The target is 5-hydroxyisourate hydrolase from Pseudomonadota.

Target sequence: MVTHGLAGGGTGMISLSTHALDTLSGRPMQGLQVVLERFDGESWWEMSAAATNEDGRIREWPELEVSGLTAGRYRLTFDLQAWCQQHDRPVFFPEATLTFELDSSLPHYHIPLLFAGYGFSTYRGS

Starting nanobody (VHH), numbered sequentially along the chain: QVQLVESGGGLVQAGGSLRLSCAASGSIAGALAVGWYRQAPGKQRELVAAILIGGTILYADSVKGRFTLSRDNAKNTVYLQMNSLKPEDTAVYYCNVMEDGVYWGQGTQVTVSS

Folding the sequences together gives this model.
Amino acid sequence: MVTHGLAGGGTGMISLSTHALDTLSGRPMQGLQVVLERFDGESWWEMSAAATNEDGRIREWPELEVSGLTAGRYRLTFDLQAWCQQHDRPVFFPEATLTFELDSSLPHYHIPLLFAGYGFSTYRGS
Amino acid sequence: QVQLVESGGGLVQAGGSLRLSCAASGSIAGALAVGWYRQAPGKQRELVAAILIGGTILYADSVKGRFTLSRDNAKNTVYLQMNSLKPEDTAVYYCNVMEDGVYWGQGTQVTVSS
Repeated sequence: MVTHGLAGGGTGMISLSTHALDTLSGRPMQGLQVVLERFDGESWWEMSAAATNEDGRIREWPELEVSGLTAGRYRLTFDLQAWCQQHDRPVFFPEATLTFELDSSLPHYHIPLLFAGYGFSTYRGS
Repeated sequence: QVQLVESGGGLVQAGGSLRLSCAASGSIAGALAVGWYRQAPGKQRELVAAILIGGTILYADSVKGRFTLSRDNAKNTVYLQMNSLKPEDTAVYYCNVMEDGVYWGQGTQVTVSS
């Protein structure tokens, strides 16, 4: 198959990244545990789990190195309780779960988390 | 990599106003957050105000109603209008942009005298 024109190949050609930032301190959220799940129409299945790096990012998901993601419904769950406890911050949101749809119109999706303790925001980035 | 340059700081009497500007070397239209932090001598750097992607603006409680954060994406500039200044607002003010990384300016001194 040609390396150009992913015609008919669509399977596993989507990548996903996140970036966790603490807006109260102005710093990245390092060591934040994040779980990626896919919905099969009935149940959620864990696809991967990783911790954010020193820049607050996850760009590569362990179990996804070969195939990437296919179109479908996914969610990211951020373990804010563990991170807040580690950083001596109060825990109001013990987790944040973001559910979204991926389709093959884009080869990559960026879903960040902007955390402010008693609030958080997300956005579909580039 | 984004370079940030603050300006507009200075000495002002209590009750006065200042407008801080932060010029970015590249586009900030897609930034996840842009804003201002401040650090008084002997204290930790604290949030003053930030515009989050999606348009939400956060303000520290101590500045609500007195400070207004805005940006001009065409000029790649973030502004902090500071009114009704108090001596406790004295600090170095730092511009911050969160995008593909976390970027800080060098800071501009604001001194509010009684």

Every structure here is predicted, and every binding outcome is computed from those structures rather than measured.

The first step is I53→V, in the binder's CDR2. Its effect on predicted target engagement is negligible relative to the template, the best design so far, which at this point is the starting nanobody. Isoleucine rests against Y123 in a target loop, and valine, one carbon shorter, does the same. The extra carbon seems to add little, and the template keeps I53.

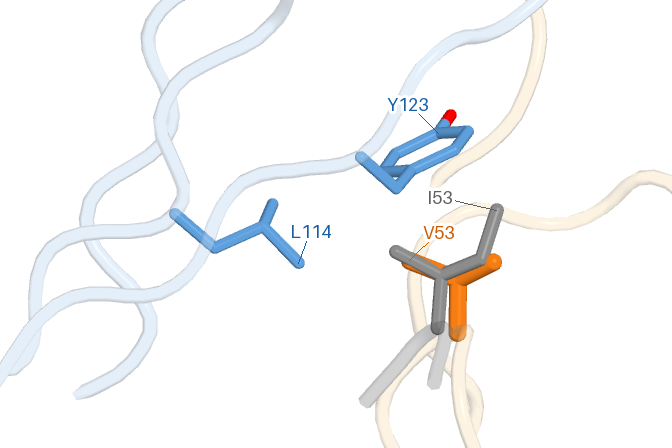
I53→V beside target L114 and Y123, with the old side chain in gray, the new one in orange and the target's residues in blue. These views use one predicted model apiece and draw its polar contacts as dashes; a bond that most other predictions lack is treated as absent in the text.

The next step is L32→P + E99→M, in CDR1 and CDR3. Predicted affinity following these swaps turns out higher. L32 lies against the target's strand residues H19, L21 and L114, whereas proline leaves them and meets Y123. Position 99 only grazes target H19 and R57, as either glutamate or methionine. Proline may set CDR1 in a useful shape, or losing the glutamate's charge may help, but the two effects cannot be separated. Both swaps enter the template.

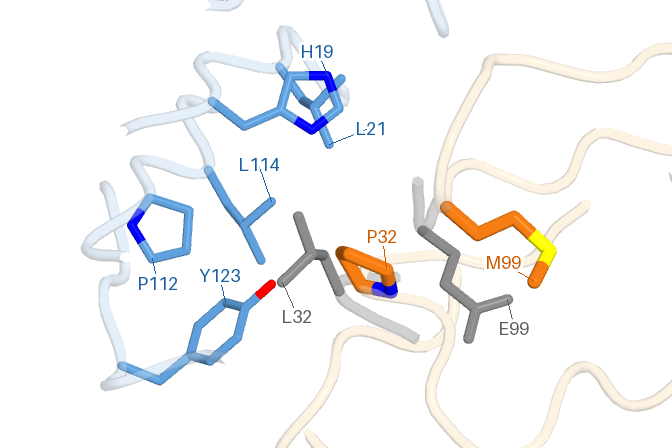
L32→P + E99→M, with target H19, L21, P112, L114 and Y123.

With T56→Y + D100→E, in CDR2 and CDR3, the variant is predicted to bind far less tightly than the template. Beforehand, T56 has no consistent contact with the target, and D100 has a backbone hydrogen bond to target R57. The variant cannot be placed on the target with confidence, so there are no new contacts to explain the drop. Neither swap is kept.

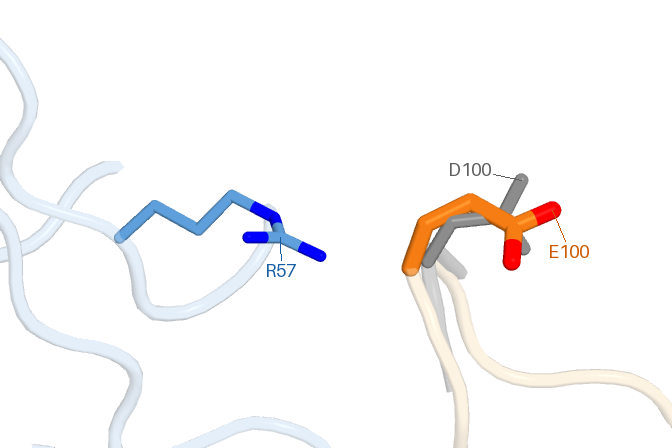
D100→E near target R57, with the variant laid onto the earlier design's pose.

P32→D + I53→G improves predicted engagement relative to the template. Where proline only leans on target Y123, aspartate hydrogen-bonds to H19, H110 and Y123 and sits against L21, P112 and Y123. Glycine gives up isoleucine's packing on Y123 and merely brushes that residue and L114. The backbone of binder M99 also gains a hydrogen bond to target H19.

A carboxylate is a natural partner for histidine and tyrosine donors, and removing the side chain at 53 may give it room to settle among them. This step alone does not apportion the credit. The pair becomes part of the template.

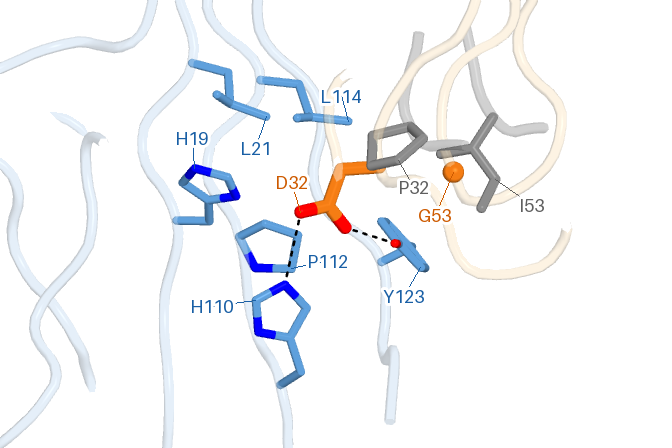
P32→D + I53→G, with target H19, L21, H110, P112, L114 and Y123.

Predicted affinity following G53→V turns out lower. Valine restores packing on target Y123, but binder D32 loses its hydrogen bonds to H19 and H110 and its contact with P112. Elsewhere, binder M98 picks up target T23, while binder R45 comes close to the similarly charged target R27. A side chain at 53 appears to pull D32 away from its partners, at a cost that the added packing does not repay. G53 stays.

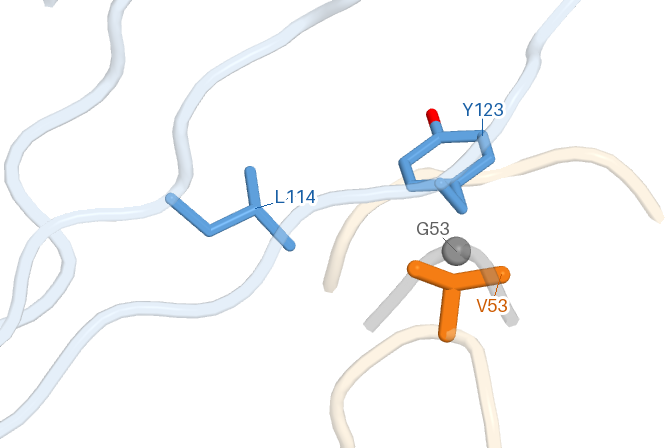
G53→V, with target L114 and Y123.

The L52→A variant, altered in CDR2, is modelled as binding less tightly than the template. Leucine lies against target L114, while alanine scarcely reaches L114 or S121. Binder D32 stops packing on Y123, and the backbone hydrogen bonds from binder M99 to H19 and from D100 to R57 disappear. A methyl group is probably too small to hold this part of the target, and the template keeps L52.

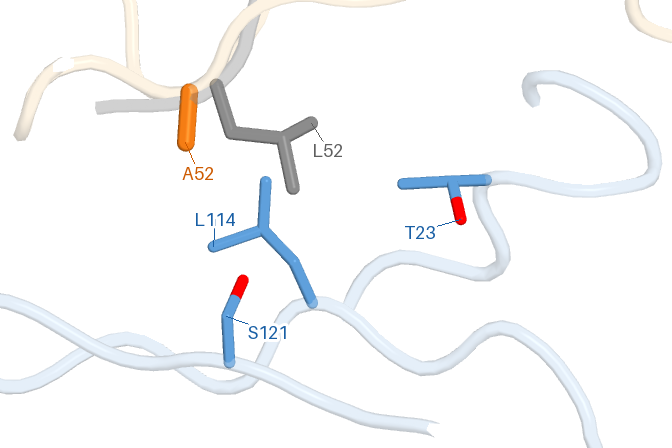
L52→A, with target T23, L114 and S121.

L52→M + D100→S reduces predicted engagement. Methionine keeps leucine's contact with target L114 and extends to T23. Serine at 100 stays only in faint contact with target R57, without the backbone hydrogen bond that aspartate makes. It also removes a negative charge near that arginine. Either swap could be responsible, and neither is carried forward.

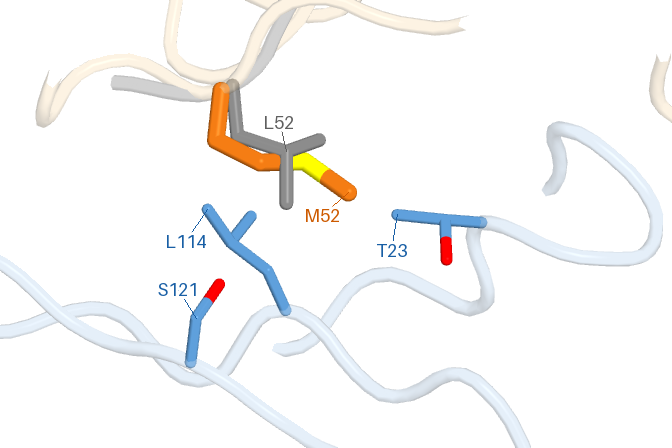
L52→M, with target T23, L114 and S121.

After V102→F, in CDR3, predicted affinity comes out lower. Valine sits on target P28, and the larger ring spreads over H19, L21 and R27 as well. At the same time, binder M99 and D100 lose their backbone hydrogen bonds to H19 and R57. The ring may be forcing its way in and shifting CDR3, so that wider contact makes for a poorer fit. V102 remains.

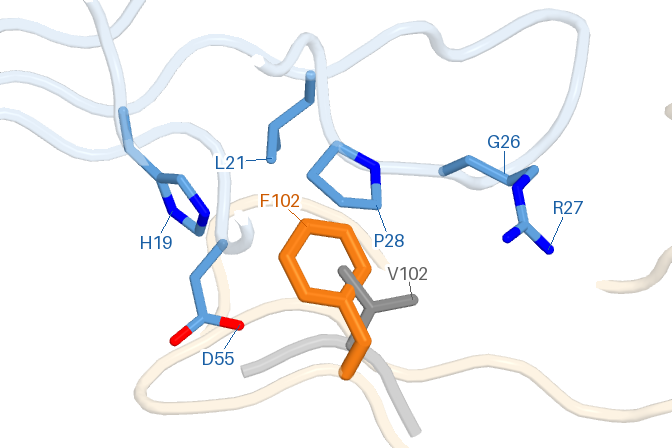
V102→F, with target H19, L21, G26, R27, P28 and D55.

The complex with G53→D + L58→R, both in CDR2, is predicted to be far weaker than the template's. Both original residues are at the fringe of the interface, G53 near target L114 and Y123, and L58 near T23 and A116. No reliable binding arrangement emerges for the variant. Placing charges beside these largely nonpolar groups could be costly, but no contacts are available to confirm that or to single out one swap. The template is unchanged.

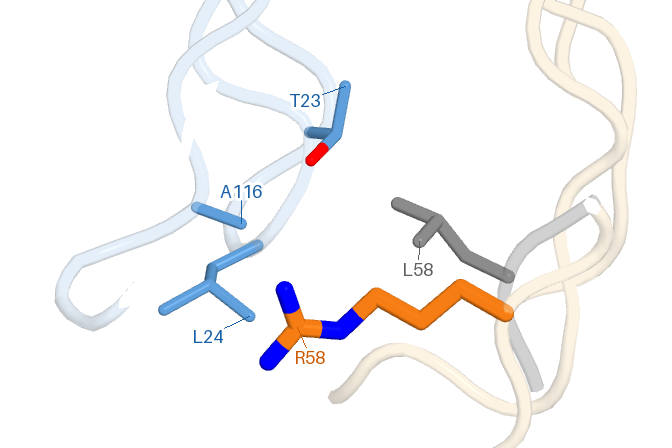
L58→R, with target T23, L24 and A116.

D32→N + L52→D sharply reduces predicted engagement. Asparagine at 32 retains the hydrogen bonds to target H19 and Y123 and the contact with L21, but loses the bond to H110 and the packing on P112 and Y123. Aspartate at 52 stays against target L114, adds Y123 and hydrogen-bonds to S121. The backbone bonds of binder M99 and D100 are lost too.

In effect, a negative charge moves from beside the target's histidines to beside its L114, which plausibly suits it less well. Either end of that move might do the damage, and both swaps are dropped.

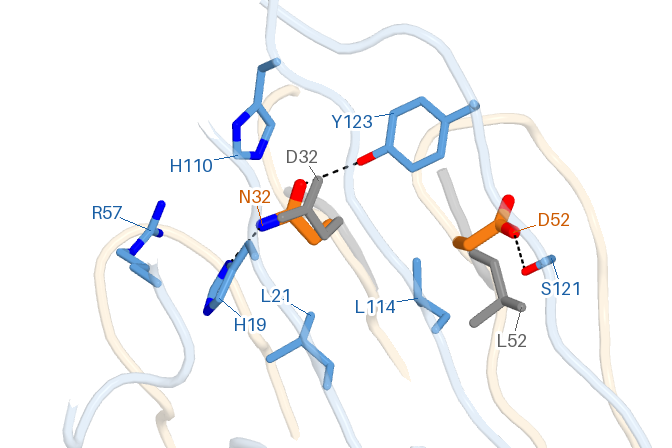
D32→N + L52→D, with target H19, L21, R57, H110, L114, S121 and Y123.

Predicted affinity following L52→M on its own turns out lower. As before, methionine touches target T23 in addition to the L114 that leucine contacts, and nothing else changes appreciably. The contacts do not explain the decline, though a more flexible chain may cost more to hold in place. This swap could therefore account for the earlier loss without any help from D100→S. L52 stays.

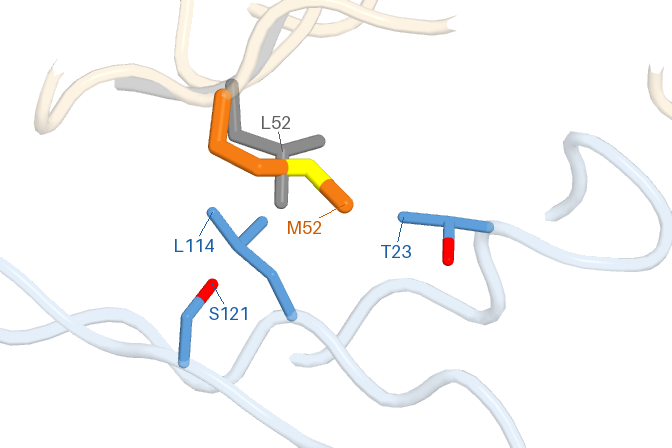
L52→M, with target T23, L114 and S121.

The G53→N + L58→I variant is expected to bind far less tightly than the template. G53 and L58 have only glancing contacts with the target, and once they are replaced the prediction settles on no trustworthy complex. Leucine to isoleucine is the milder change chemically, so suspicion falls on the loss of glycine, although this pair cannot establish it. Neither swap is retained.

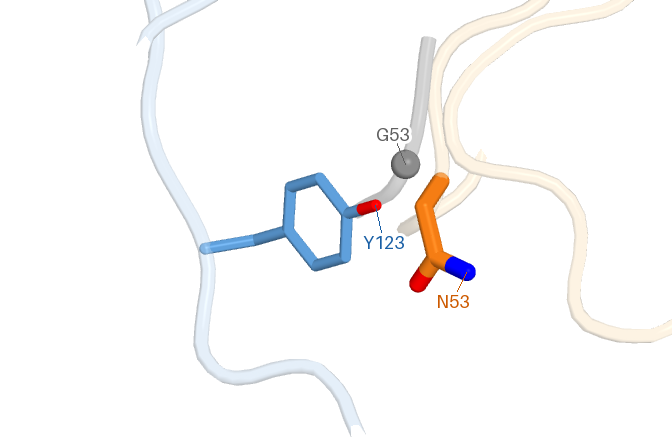
G53→N, with target Y123.

G53→E causes a large drop in predicted engagement. Glutamate packs against target Y123, which glycine hardly touches, while binder D32 loses its hydrogen bond to H110 and its contact with P112. This echoes valine at the same position: a side chain at 53 gains Y123 and D32 gives ground. A second carboxylate near D32 may add repulsion to the crowding. The template keeps its glycine.

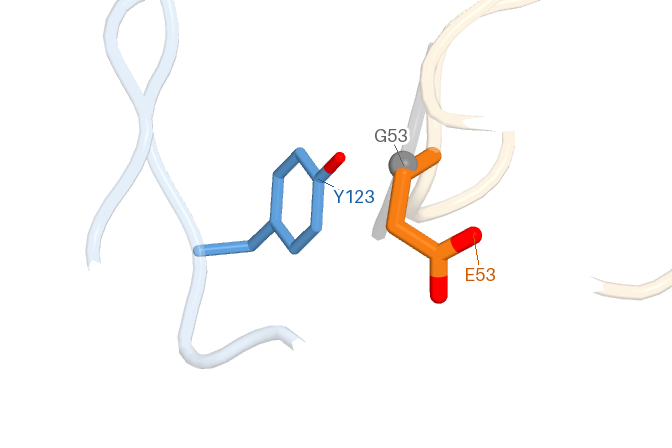
G53→E, with target Y123.

With D32→I, predicted affinity turns out much lower. Isoleucine lies against target H19, L21, L114 and Y123, much like the starting leucine, but cannot make aspartate's hydrogen bonds to H19, H110 and Y123. It also loses P112. Because this is a single swap, it shows that the template depends heavily on D32, most likely for polar pairing that hydrophobic contact cannot replace. D32 is retained.

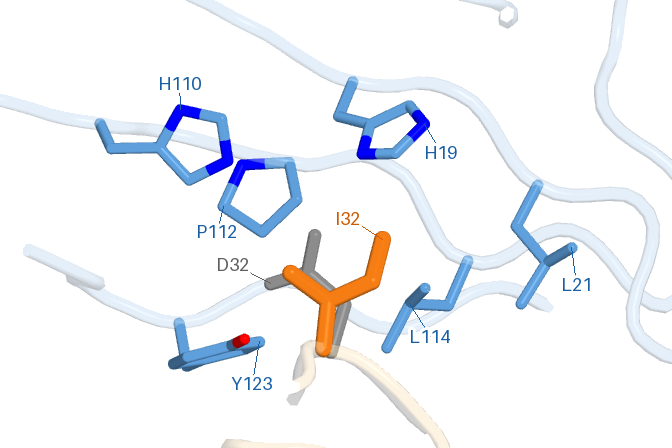
D32→I, with target H19, L21, H110, P112, L114 and Y123.

The L52→N variant is predicted to bind more tightly than the template. Asparagine keeps leucine's contact with target L114, adds Y123 and hydrogen-bonds to S121. Around it, binder A33 meets L114, framework L47 meets T23, and D32 shifts its packing from L21 to H19. The backbone bonds from M99 to H19 and from D100 to R57 are lost, so they are evidently dispensable here and may not be the whole explanation for earlier declines.

A neutral amide seems to suit this partly nonpolar patch, satisfying the serine hydroxyl without bringing in a charge. Aspartate makes the same contacts, but appears only alongside D32→N, so the two are not directly comparable. N52 joins the template.

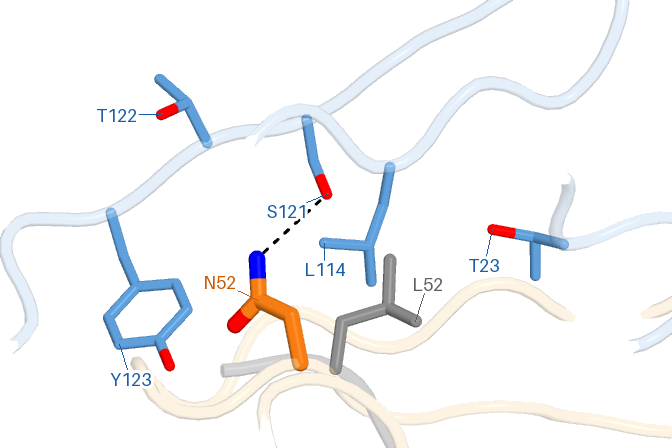
L52→N, with target T23, L114, S121, T122 and Y123.

T56→Y + D100→E, repeated on this template, leaves predicted engagement about the same. Tyrosine rests on target S121, which threonine only skims. Position 100 stays on the margin of target D55 and R57 with either acid. The same pair is very damaging on the earlier template, so its effect depends on the rest of the binder, perhaps because D32 and N52 now secure the interface. The swaps are not adopted.

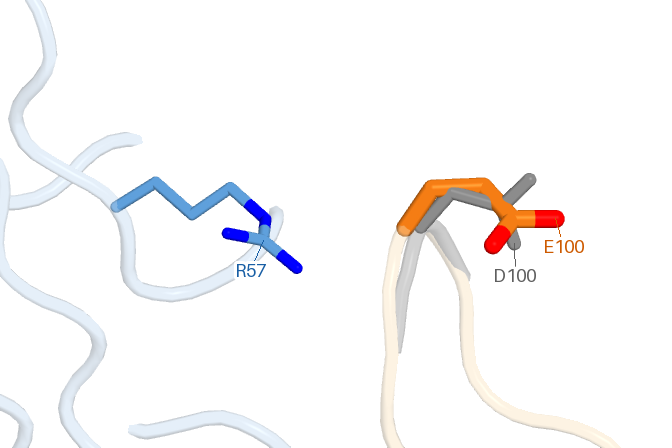
D100→E, with target R57.

The best design overall carries L32→D + L52→N + I53→G + E99→M. Its interface is modelled with confidence, and it is predicted to bind far better than the starting nanobody.

Final sequence: QVQLVESGGGLVQAGGSLRLSCAASGSIAGADAVGWYRQAPGKQRELVAAINGGGTILYADSVKGRFTLSRDNAKNTVYLQMNSLKPEDTAVYYCNVMMDGVYWGQGTQVTVSS

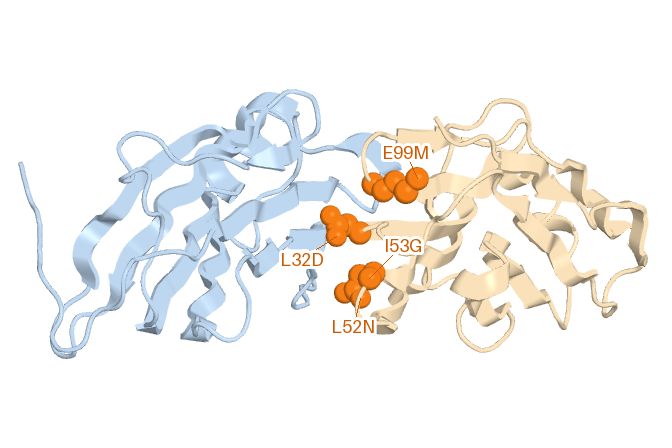
The whole final complex, with the target in pale blue, the binder in pale orange and the side chains that differ from the start as orange spheres.

For this target, the predictions favor a polar anchor surrounded by modest packing. Binder position 32 does best as aspartate, hydrogen-bonded to target H19, H110 and Y123. Alongside it, 53 does best as glycine, apparently leaving that anchor undisturbed. Position 52 favors asparagine, a neutral side chain that lies against target L114 and Y123 while bonding to S121.

The rest of the modelled interface is largely nonpolar or involves backbone groups. Binder Y37 hydrogen-bonds to the backbone of target T23 and G26, A33 rests on L114, and L47 on T23 and L24. Binder M98 covers target L21, G26 and R27, W104 sits on G26, and the compact V102 on P28, while the backbone of M99 bonds to R57. Of these binder positions, only 102 is varied on its own, so the others describe the model without being established requirements.

The predictions argue against a hydrophobic replacement for D32, a side chain at 53 once D32 is present, alanine or methionine at 52, and phenylalanine at 102. Extra contact alone is a poor guide, since several swaps touch more of the target and still lower predicted binding.